# Side-chain preferences of an antibody Fv modelled against a DUF86 protein

The target was a DUF86 domain-containing protein from Bacteria candidate phyla.

Target sequence: MFLGLFGGNKSSERGRRATTGFLKPYDKARITSEWGRIEQLVSAGSPSAIKEAVLAADKLLDYALAQISSGETMGERLKNSFSAFPRDVYQGLWDAHKARNAMVHEINYDLSVLMAKEVLGKFKRGFMALGASLSN

Starting Fv, numbered sequentially along each chain: VH: EVQLVESGGGLVQPGGSLRLSCAASGFTLSGYLMVWVRQAPGKGLEWVAFIFLYDGDTYYADTMKGRFTISRDNSKNTLYLQMNSLRAEDTAVYYCTRHDNAPFGFDVWGQGTLVTVSS VL: DIQMTQSPSSLSASVGDRVTITCSASSSVLNLYWYQQKPGKSPKPWIYRASNLDSGVPSRFSGSGSGTDFTLTISSLQPEDFATYYCQHDSPKSFTFGQGTKVEIK

Folding the sequences together gives this model.
Amino acid sequence: MFLGLFGGNKSSERGRRATTGFLKPYDKARITSEWGRIEQLVSAGSPSAIKEAVLAADKLLDYALAQISSGETMGERLKNSFSAFPRDVYQGLWDAHKARNAMVHEINYDLSVLMAKEVLGKFKRGFMALGASLSN
Amino acid sequence: EVQLVESGGGLVQPGGSLRLSCAASGFTLSGYLMVWVRQAPGKGLEWVAFIFLYDGDTYYADTMKGRFTISRDNSKNTLYLQMNSLRAEDTAVYYCTRHDNAPFGFDVWGQGTLVTVSS
Amino acid sequence: DIQMTQSPSSLSASVGDRVTITCSASSSVLNLYWYQQKPGKSPKPWIYRASNLDSGVPSRFSGSGSGTDFTLTISSLQPEDFATYYCQHDSPKSFTFGQGTKVEIK
């Protein structure tokens, strides 16, 4: 319940901005910068660097989705963003997020450099669909 | 050939119930966001309900909430709309449509099925 | 939810005329779609992402606009273009159509 008079308590203030659905130039530039760092982690090739790269990409997507959609969780924000992505890109983002969850929650789950590049490719296409300029 | 075919429309009295079906062919229904859209005679298009492709969560326009239930049967590749407590203002052609995300939006529509609610 | 207002609600025009239809949103929209509907038929996808023609749409159609104000233009109206045109946008948990613009023969 919302008591707008006494607090100006518009539950929509936070939600309204998120539901209008596009990235600002600052957000695009931040994504481009952070992506470069993620790629360097993968190039290092160690299991810990690869894990860090996938975690960073997932968190960067969560940041991006928080700018364009509502939701308390990454999964909810991703669900609410279906119209921001082509269907194949969107399916890839769901798969990449699931791979990140498996990596975090399943003991002995290991992600090879090749698998990490595939997962990161899915995140990358998502960021490009949101208008970020990512080379390659 | 990608196709949606609605059925189950007809004449019903106020307070009555009706179940609409939408048979999908040429694609797997569960891979798409599926939506019911209606159009009252001489009026515009209005979304009614949709079912989300990944978790099957359902969403309803405020005026239908509590009265209508969207569902799907993946084994029959069929979408349903159960309509209860029907009112005269529910009289419309009901379309089944799929949403192909950005950039294409609602890319496939059925022919529609007419629901008439009158005493 | 974002309101979508089309203008005009209807218009009468002759074959060969240039026709312009507008769609205004109460706040910025990410994707704006246009659909064509003829009497007794289901809507057809017509323009996606404000300016891209769907497959099979004649080049006399164009779409423009961003943010809150969008336009569908027919450069030289043909007999088969007499229809109702709807704009539409997606919200996270809803879909909003404009009220429609009926294009009639004069």
């Amino acid at each position: 319940m919302f008591l707008g008079l006494f607090g100006g308590n518009k539950s929509s203030e936070r939600g309204r901005r998120a539901t209008t659905g596009f990235l600002k130039p600052y957000d695009k530039a931040r994504i481009t910068s952070e992506w470069g760092r993620i790629e360097q982690l993968v190039s290092a090739g160690s299991p810990s660097a690869i894990k860090e790269a996938v975690l960073a990409a997932d968190k960067l997507l969560d940041y991006a989705l928080a700018q364009i959609s509502s939701g308390e969780t990454m999964g909810e924000r991703l669900k609410n963003s279906f119209s921001a992505f082509p269907r194949d890109v969107y399916q890839g983002l769901w798969d990449a997020h699931k791979a990140r969850n498996a990596m975090v929650h399943e003991i002995n789950y290991d992600l090879s450099v090749l698998m990490a590049k595939e997962v990161l490719g899915k995140f990358k296409r998502g960021f490009m669909a949101l208008g970020a300029s990512l080379s390659n | 050939e990608v196709q949606l075919v609605e059925s189950g429309g007809g004449l019903v009295q106020p307070g009555g119930s009706l179940r609409l079906s939408c048979a999908a062919s040429g694609f797997t229904l569960s891979g798409y966001l599926m939506v019911w859209v209606r159009q009252a005679p001489g009026k515009g298009l209005e979304w009614v309900a949709f079912i989300f492709l990944y978790d099957g969560d359902t969403y309803y326009a405020d005026t239908m909430k509590g009265r209508f239930t969207i569902s799907r049967d993946n084994s029959k590749n069929t979408l349903y709309l159960q309509m209860n407590s029907l009112r005269a203002e529910d009289t419309a052609v009901y379309y089944c449509t799929r949403h192909d995300n950005a950039p294409f939006g609602f890319d496939v529509w059925g022919q529609g099925t007419l629901v008439t609610v009158s005493s | 939810d974002i309101q979508m207002t089309q203008s005009p609600s209807s218009l009468s025009a002759s074959v060969g005329d240039r026709v312009t239809i507008t769609c205004s949103a109460s706040s910025s929209v990410l994707n704006l779609y246009w659909y064509q509907q003829k009497p007794g038929k289901s809507p057809k996808p017509w323009i996606y992402r404000a300016s891209n023609l769907d497959s099979g749409v004649p080049s006399r159609f164009s779409g423009s606009g961003s943010g809150t104000d969008f336009t569908l233009t027919i450069s030289s109206l043909q007999p088969e273009d007499f229809a109702t045109y709807y704009c539409q946008h997606d919200s996270p948990k809803s879909f909003t159509f404009g009220q429609g613009t009926k294009v009639e023969i004069k």

Nothing was tested at the bench, and all structures and effects on binding are a model's predictions.

## 1. Light S91L

Light S91L, in CDR-L3, was predicted to stabilize the complex greatly and became the incumbent. The starting Fv could not be placed reliably on the target, whereas light Leu91 now grazed target Phe82. Replacing a small polar side chain with a hydrophobic one may have helped, but so slight a contact does not explain the gain.

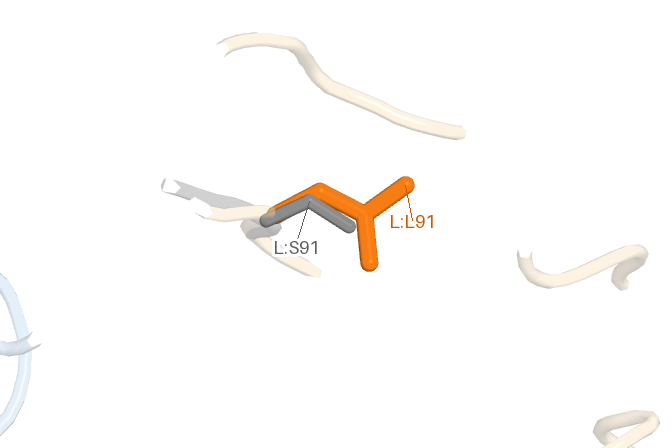
Light S91L, with the old side chain (gray) overlaid on the new (orange) and no target residue (blue in close-ups) near enough to draw. Each close-up shows one of several predicted models, with close polar atoms joined by dashes; the text goes by what most predictions agree on, which may be fewer bonds.

## 2. Heavy F52L

Heavy F52L was predicted to destabilize the complex severely and was discarded. In CDR-H2, Phe52 had rested against target Lys79, Phe82, Tyr90 and Trp94; with leucine, no dependable binding arrangement emerged. This largely aromatic patch probably needed the broad face of a ring.

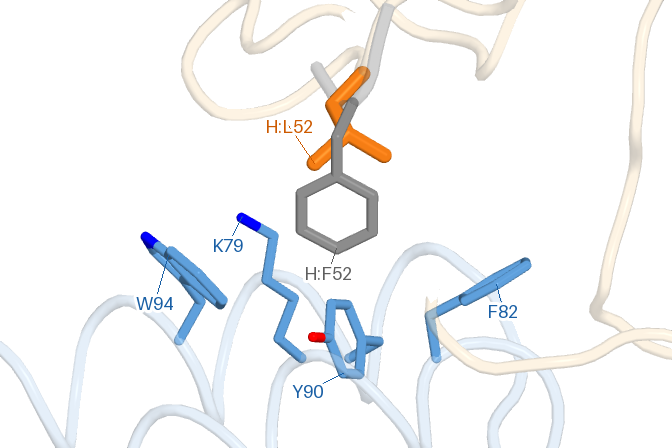
Heavy F52L laid onto the earlier pose, beside target Lys79, Phe82, Tyr90 and Trp94.

## 3. Heavy P103Y

A large destabilization was predicted for heavy P103Y, and the incumbent stood. Pro103 had made no consistent contact with the target, yet tyrosine left the docking uncertain. Proline restricts the backbone, so its role may have been to shape CDR-H3.

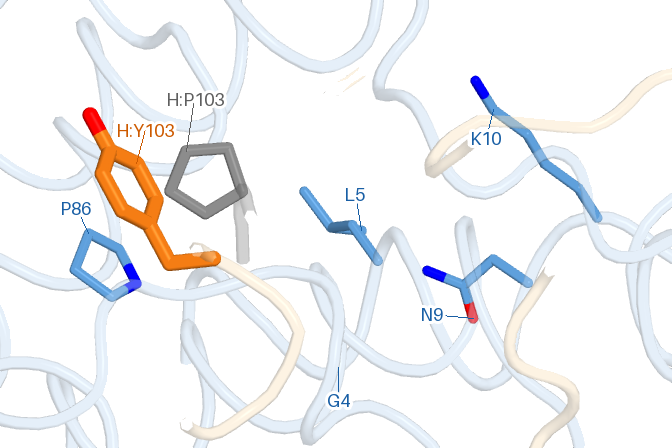
Heavy P103Y with target Gly4, Leu5, Asn9, Lys10 and Pro86.

## 4. Heavy A102Y

Heavy A102Y was predicted to stabilize the complex, and it joined light S91L in the incumbent. Ala102, in CDR-H3, had touched target Ala84 and Phe85 and formed a main-chain hydrogen bond with the latter. Tyrosine gave up that bond but covered target Ser83, Ala84, Phe85 and Pro86, where a helix runs into a loop.

Elsewhere, light Asn31 gained a hydrogen bond to target Ser83, and heavy Asp100 lost its salt bridge with target Arg87. The wider packing and the new bond apparently outweighed the losses.

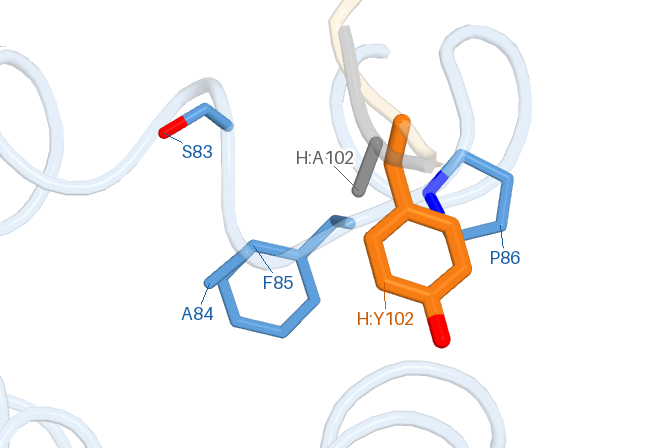
Heavy A102Y against target Ser83, Ala84, Phe85 and Pro86.

## 5. Light N31S

With light N31S, the complex was predicted to be less stable, so asparagine was kept. The CDR-L1 residue had hydrogen-bonded to both the backbone and side chain of target Ser83, but serine, perhaps too short, made no lasting contact. The Fv shifted and light Leu30 left target Ala84. A new bond from light Arg49 to the target Ser83 backbone seemingly did not compensate.

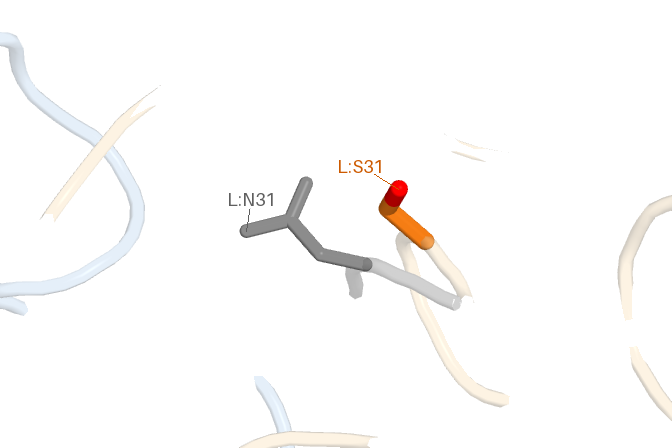
Light N31S, with the old binder overlaid on the new pose and no target residue within drawing distance.

## 6. Light D90Q

Light D90Q was predicted to destabilize the complex sharply and was not retained. Asp90, in CDR-L3, had lain against target Ser83, and the glutamine variant had no reliable placement. Glutamine is both longer and uncharged, and either difference could have upset the fit.

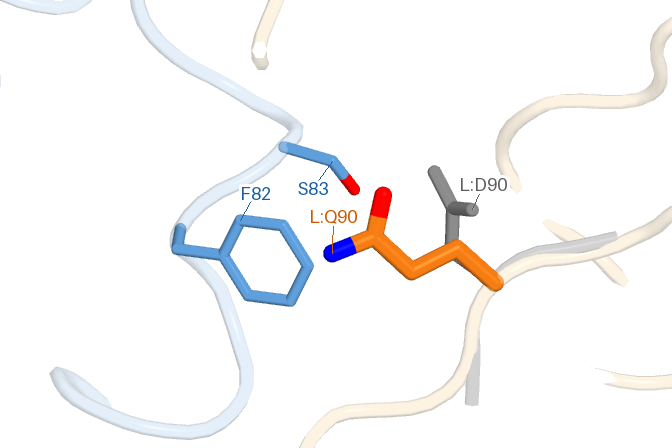
Light D90Q laid onto the earlier pose, near target Phe82 and Ser83.

## 7. Light L30F

For light L30F, the prediction was a much less stable complex, leaving the incumbent unchanged. Leu30, in CDR-L1, had contacted target Gly21 and Ala84. Phenylalanine kept these and also reached target Ile68, so the contacts do not account for the decline.

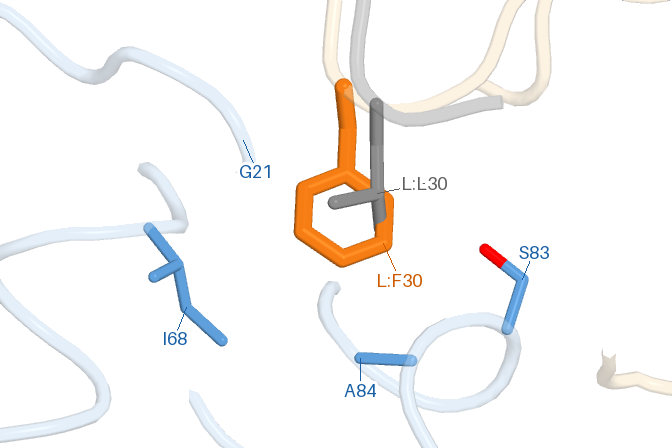
Light L30F with target Gly21, Ile68, Ser83 and Ala84.

## 8. Heavy L33F

Heavy L33F, in CDR-H1, was predicted to destabilize the complex and was dropped. Both side chains met target Phe82, but with phenylalanine, heavy His99 lost contact with that residue and heavy Phe52 with target Tyr90. The larger ring may have crowded its neighbours.

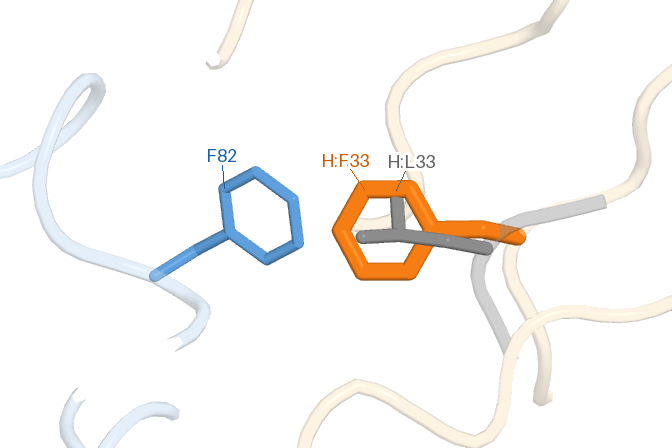
Heavy L33F beside target Phe82.

## 9. Heavy Y102R

Heavy Y102R brought a large predicted destabilization, and tyrosine remained. The packing along target Ser83 to Pro86 gave way to an ill-defined complex. A flexible, charged side chain was probably a poor match for this mostly nonpolar stretch.

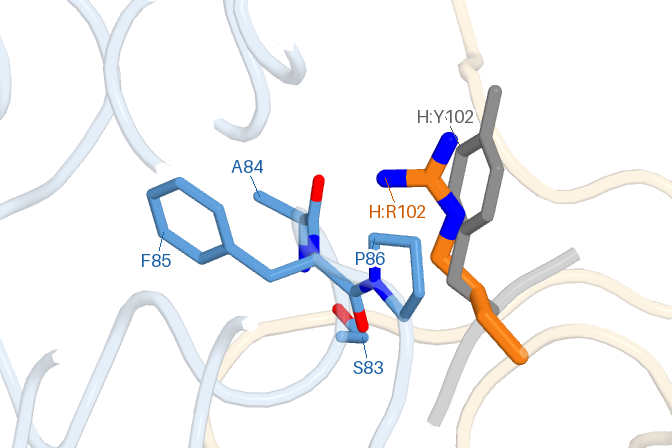
Heavy Y102R with target Ser83, Ala84, Phe85 and Pro86.

## 10. Heavy Y102F

Heavy Y102F left predicted stability essentially unchanged and did not displace the incumbent. Phenylalanine still lay on target Ala84, Phe85 and Pro86, although it missed Ser83. The ring therefore seemed to matter more than the hydroxyl.

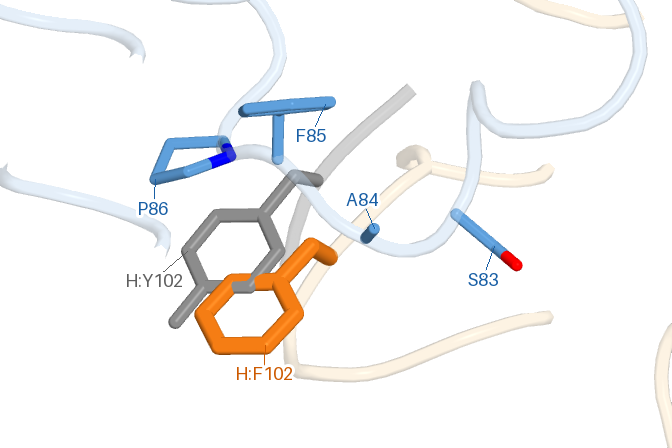
Heavy Y102F with target Ser83, Ala84, Phe85 and Pro86.

## 11. Heavy G31D

The predicted effect of heavy G31D was neutral, and glycine stayed. This CDR-H1 position hydrogen-bonded to target Arg87 through its backbone, which either residue could supply. The added carboxylate formed no salt bridge with the arginine.

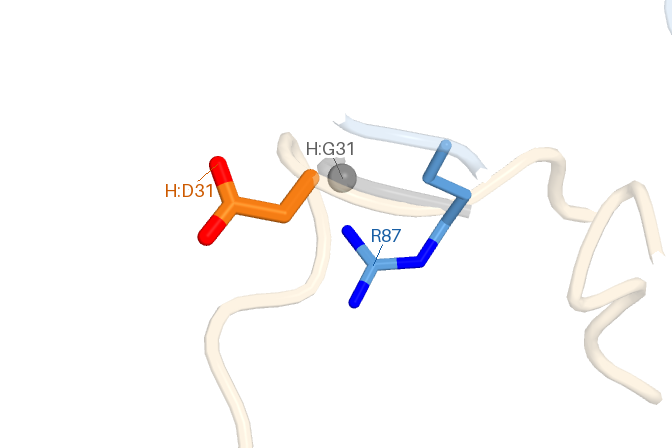
Heavy G31D near target Arg87.

## 12. Heavy Y102M

Heavy Y102M was predicted to destabilize the complex substantially and was set aside. Methionine reached target Phe85 and Pro86 but no longer Ser83 or Ala84, and heavy His99 parted from target Phe82. Taken with alanine, arginine and phenylalanine, this suggested a preference for a flat, rigid ring that length or hydrophobicity alone could not satisfy.

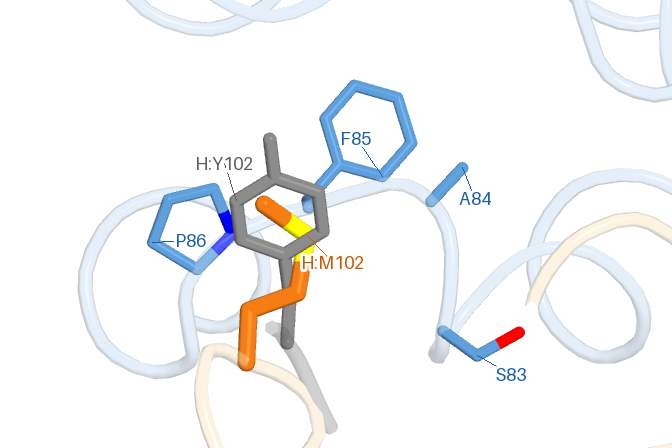
Heavy Y102M with target Ser83, Ala84, Phe85 and Pro86.

## 13. Light K93A

Light K93A was predicted to stabilize the complex greatly and was added to the incumbent. Lys93, in CDR-L3, had only brushed target Glu76. Alanine settled against target Leu5 and Asn80, forming a main-chain hydrogen bond with Asn80.

The Fv also moved, bringing heavy Phe50 onto target Leu5 and Phe6 and heavy framework Trp47 onto Leu5. Light Leu30 lost target Ala84, and light Pro92 lost target Asn80. Removing the long, charged side chain plausibly let the backbones approach each other.

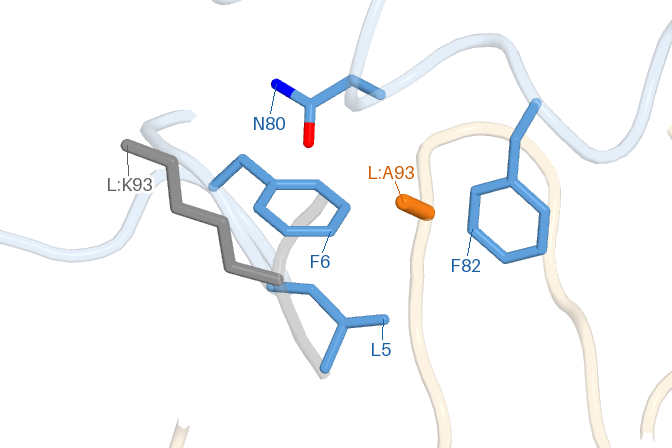
Light K93A, with the old binder overlaid on the new pose, beside target Leu5, Phe6, Asn80 and Phe82.

## 14. Heavy L33V

Heavy L33V was predicted neither to stabilize nor to destabilize the complex appreciably, and leucine was retained. Valine still touched target Phe82, consistent with room for a modest aliphatic group. The Fv shifted so that light Arg49 met target Phe22, while heavy Trp47 and Phe50 lost their contacts with the target's N-terminal loop. Those contacts may thus have been dispensable, or offset by the new one.

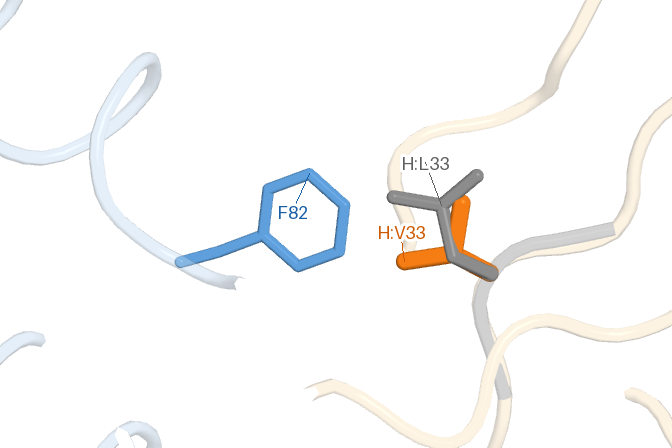
Heavy L33V, with the old binder overlaid on the new pose, beside target Phe82.

## The resulting Fv and what the predictions favored

The best design combined light S91L, heavy A102Y and light K93A. It had a confidently modelled interface and was predicted to form a far more stable complex than the starting Fv.

Final sequence: VH: EVQLVESGGGLVQPGGSLRLSCAASGFTLSGYLMVWVRQAPGKGLEWVAFIFLYDGDTYYADTMKGRFTISRDNSKNTLYLQMNSLRAEDTAVYYCTRHDNYPFGFDVWGQGTLVTVSS VL: DIQMTQSPSSLSASVGDRVTITCSASSSVLNLYWYQQKPGKSPKPWIYRASNLDSGVPSRFSGSGSGTDFTLTISSLQPEDFATYYCQHDLPASFTFGQGTKVEIK

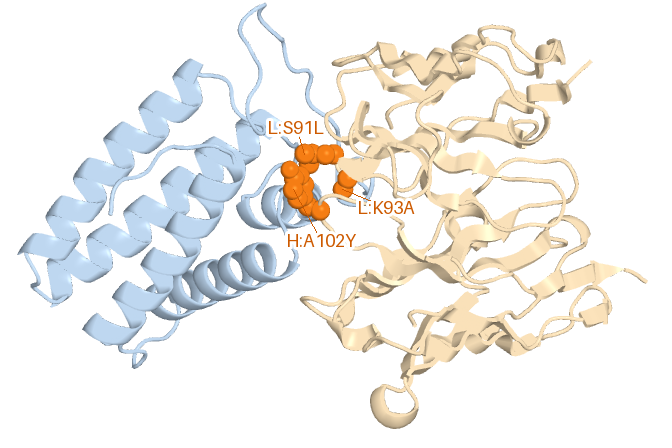
The final complex, with the target pale blue, the Fv pale orange and the mutated side chains as orange spheres.

The predictions favored aromatic rings at two sites: heavy Phe52 on the patch around target Phe82, Tyr90 and Trp94, and tyrosine or phenylalanine at heavy 102 over target Ala84 to Pro86. Heavy 33 suited leucine or valine against target Phe82. In CDR-L3, they favored leucine at 91, which finally lay on target Phe22, Ser81 and Ala84, and a small residue, alanine, at 93 beside target Asn80.

Polar recognition centred on target Ser83, hydrogen-bonded by light Asn31 and Asp90, both best left in place. Heavy Asp55 and Asp57 also formed salt bridges with target Lys79, although neither was varied.

The predictions disfavored phenylalanine at heavy 33 or light 30, long flexible side chains at heavy 102 or light 93, and exchanging heavy Pro103 for tyrosine, even though that proline had no steady hold on the target.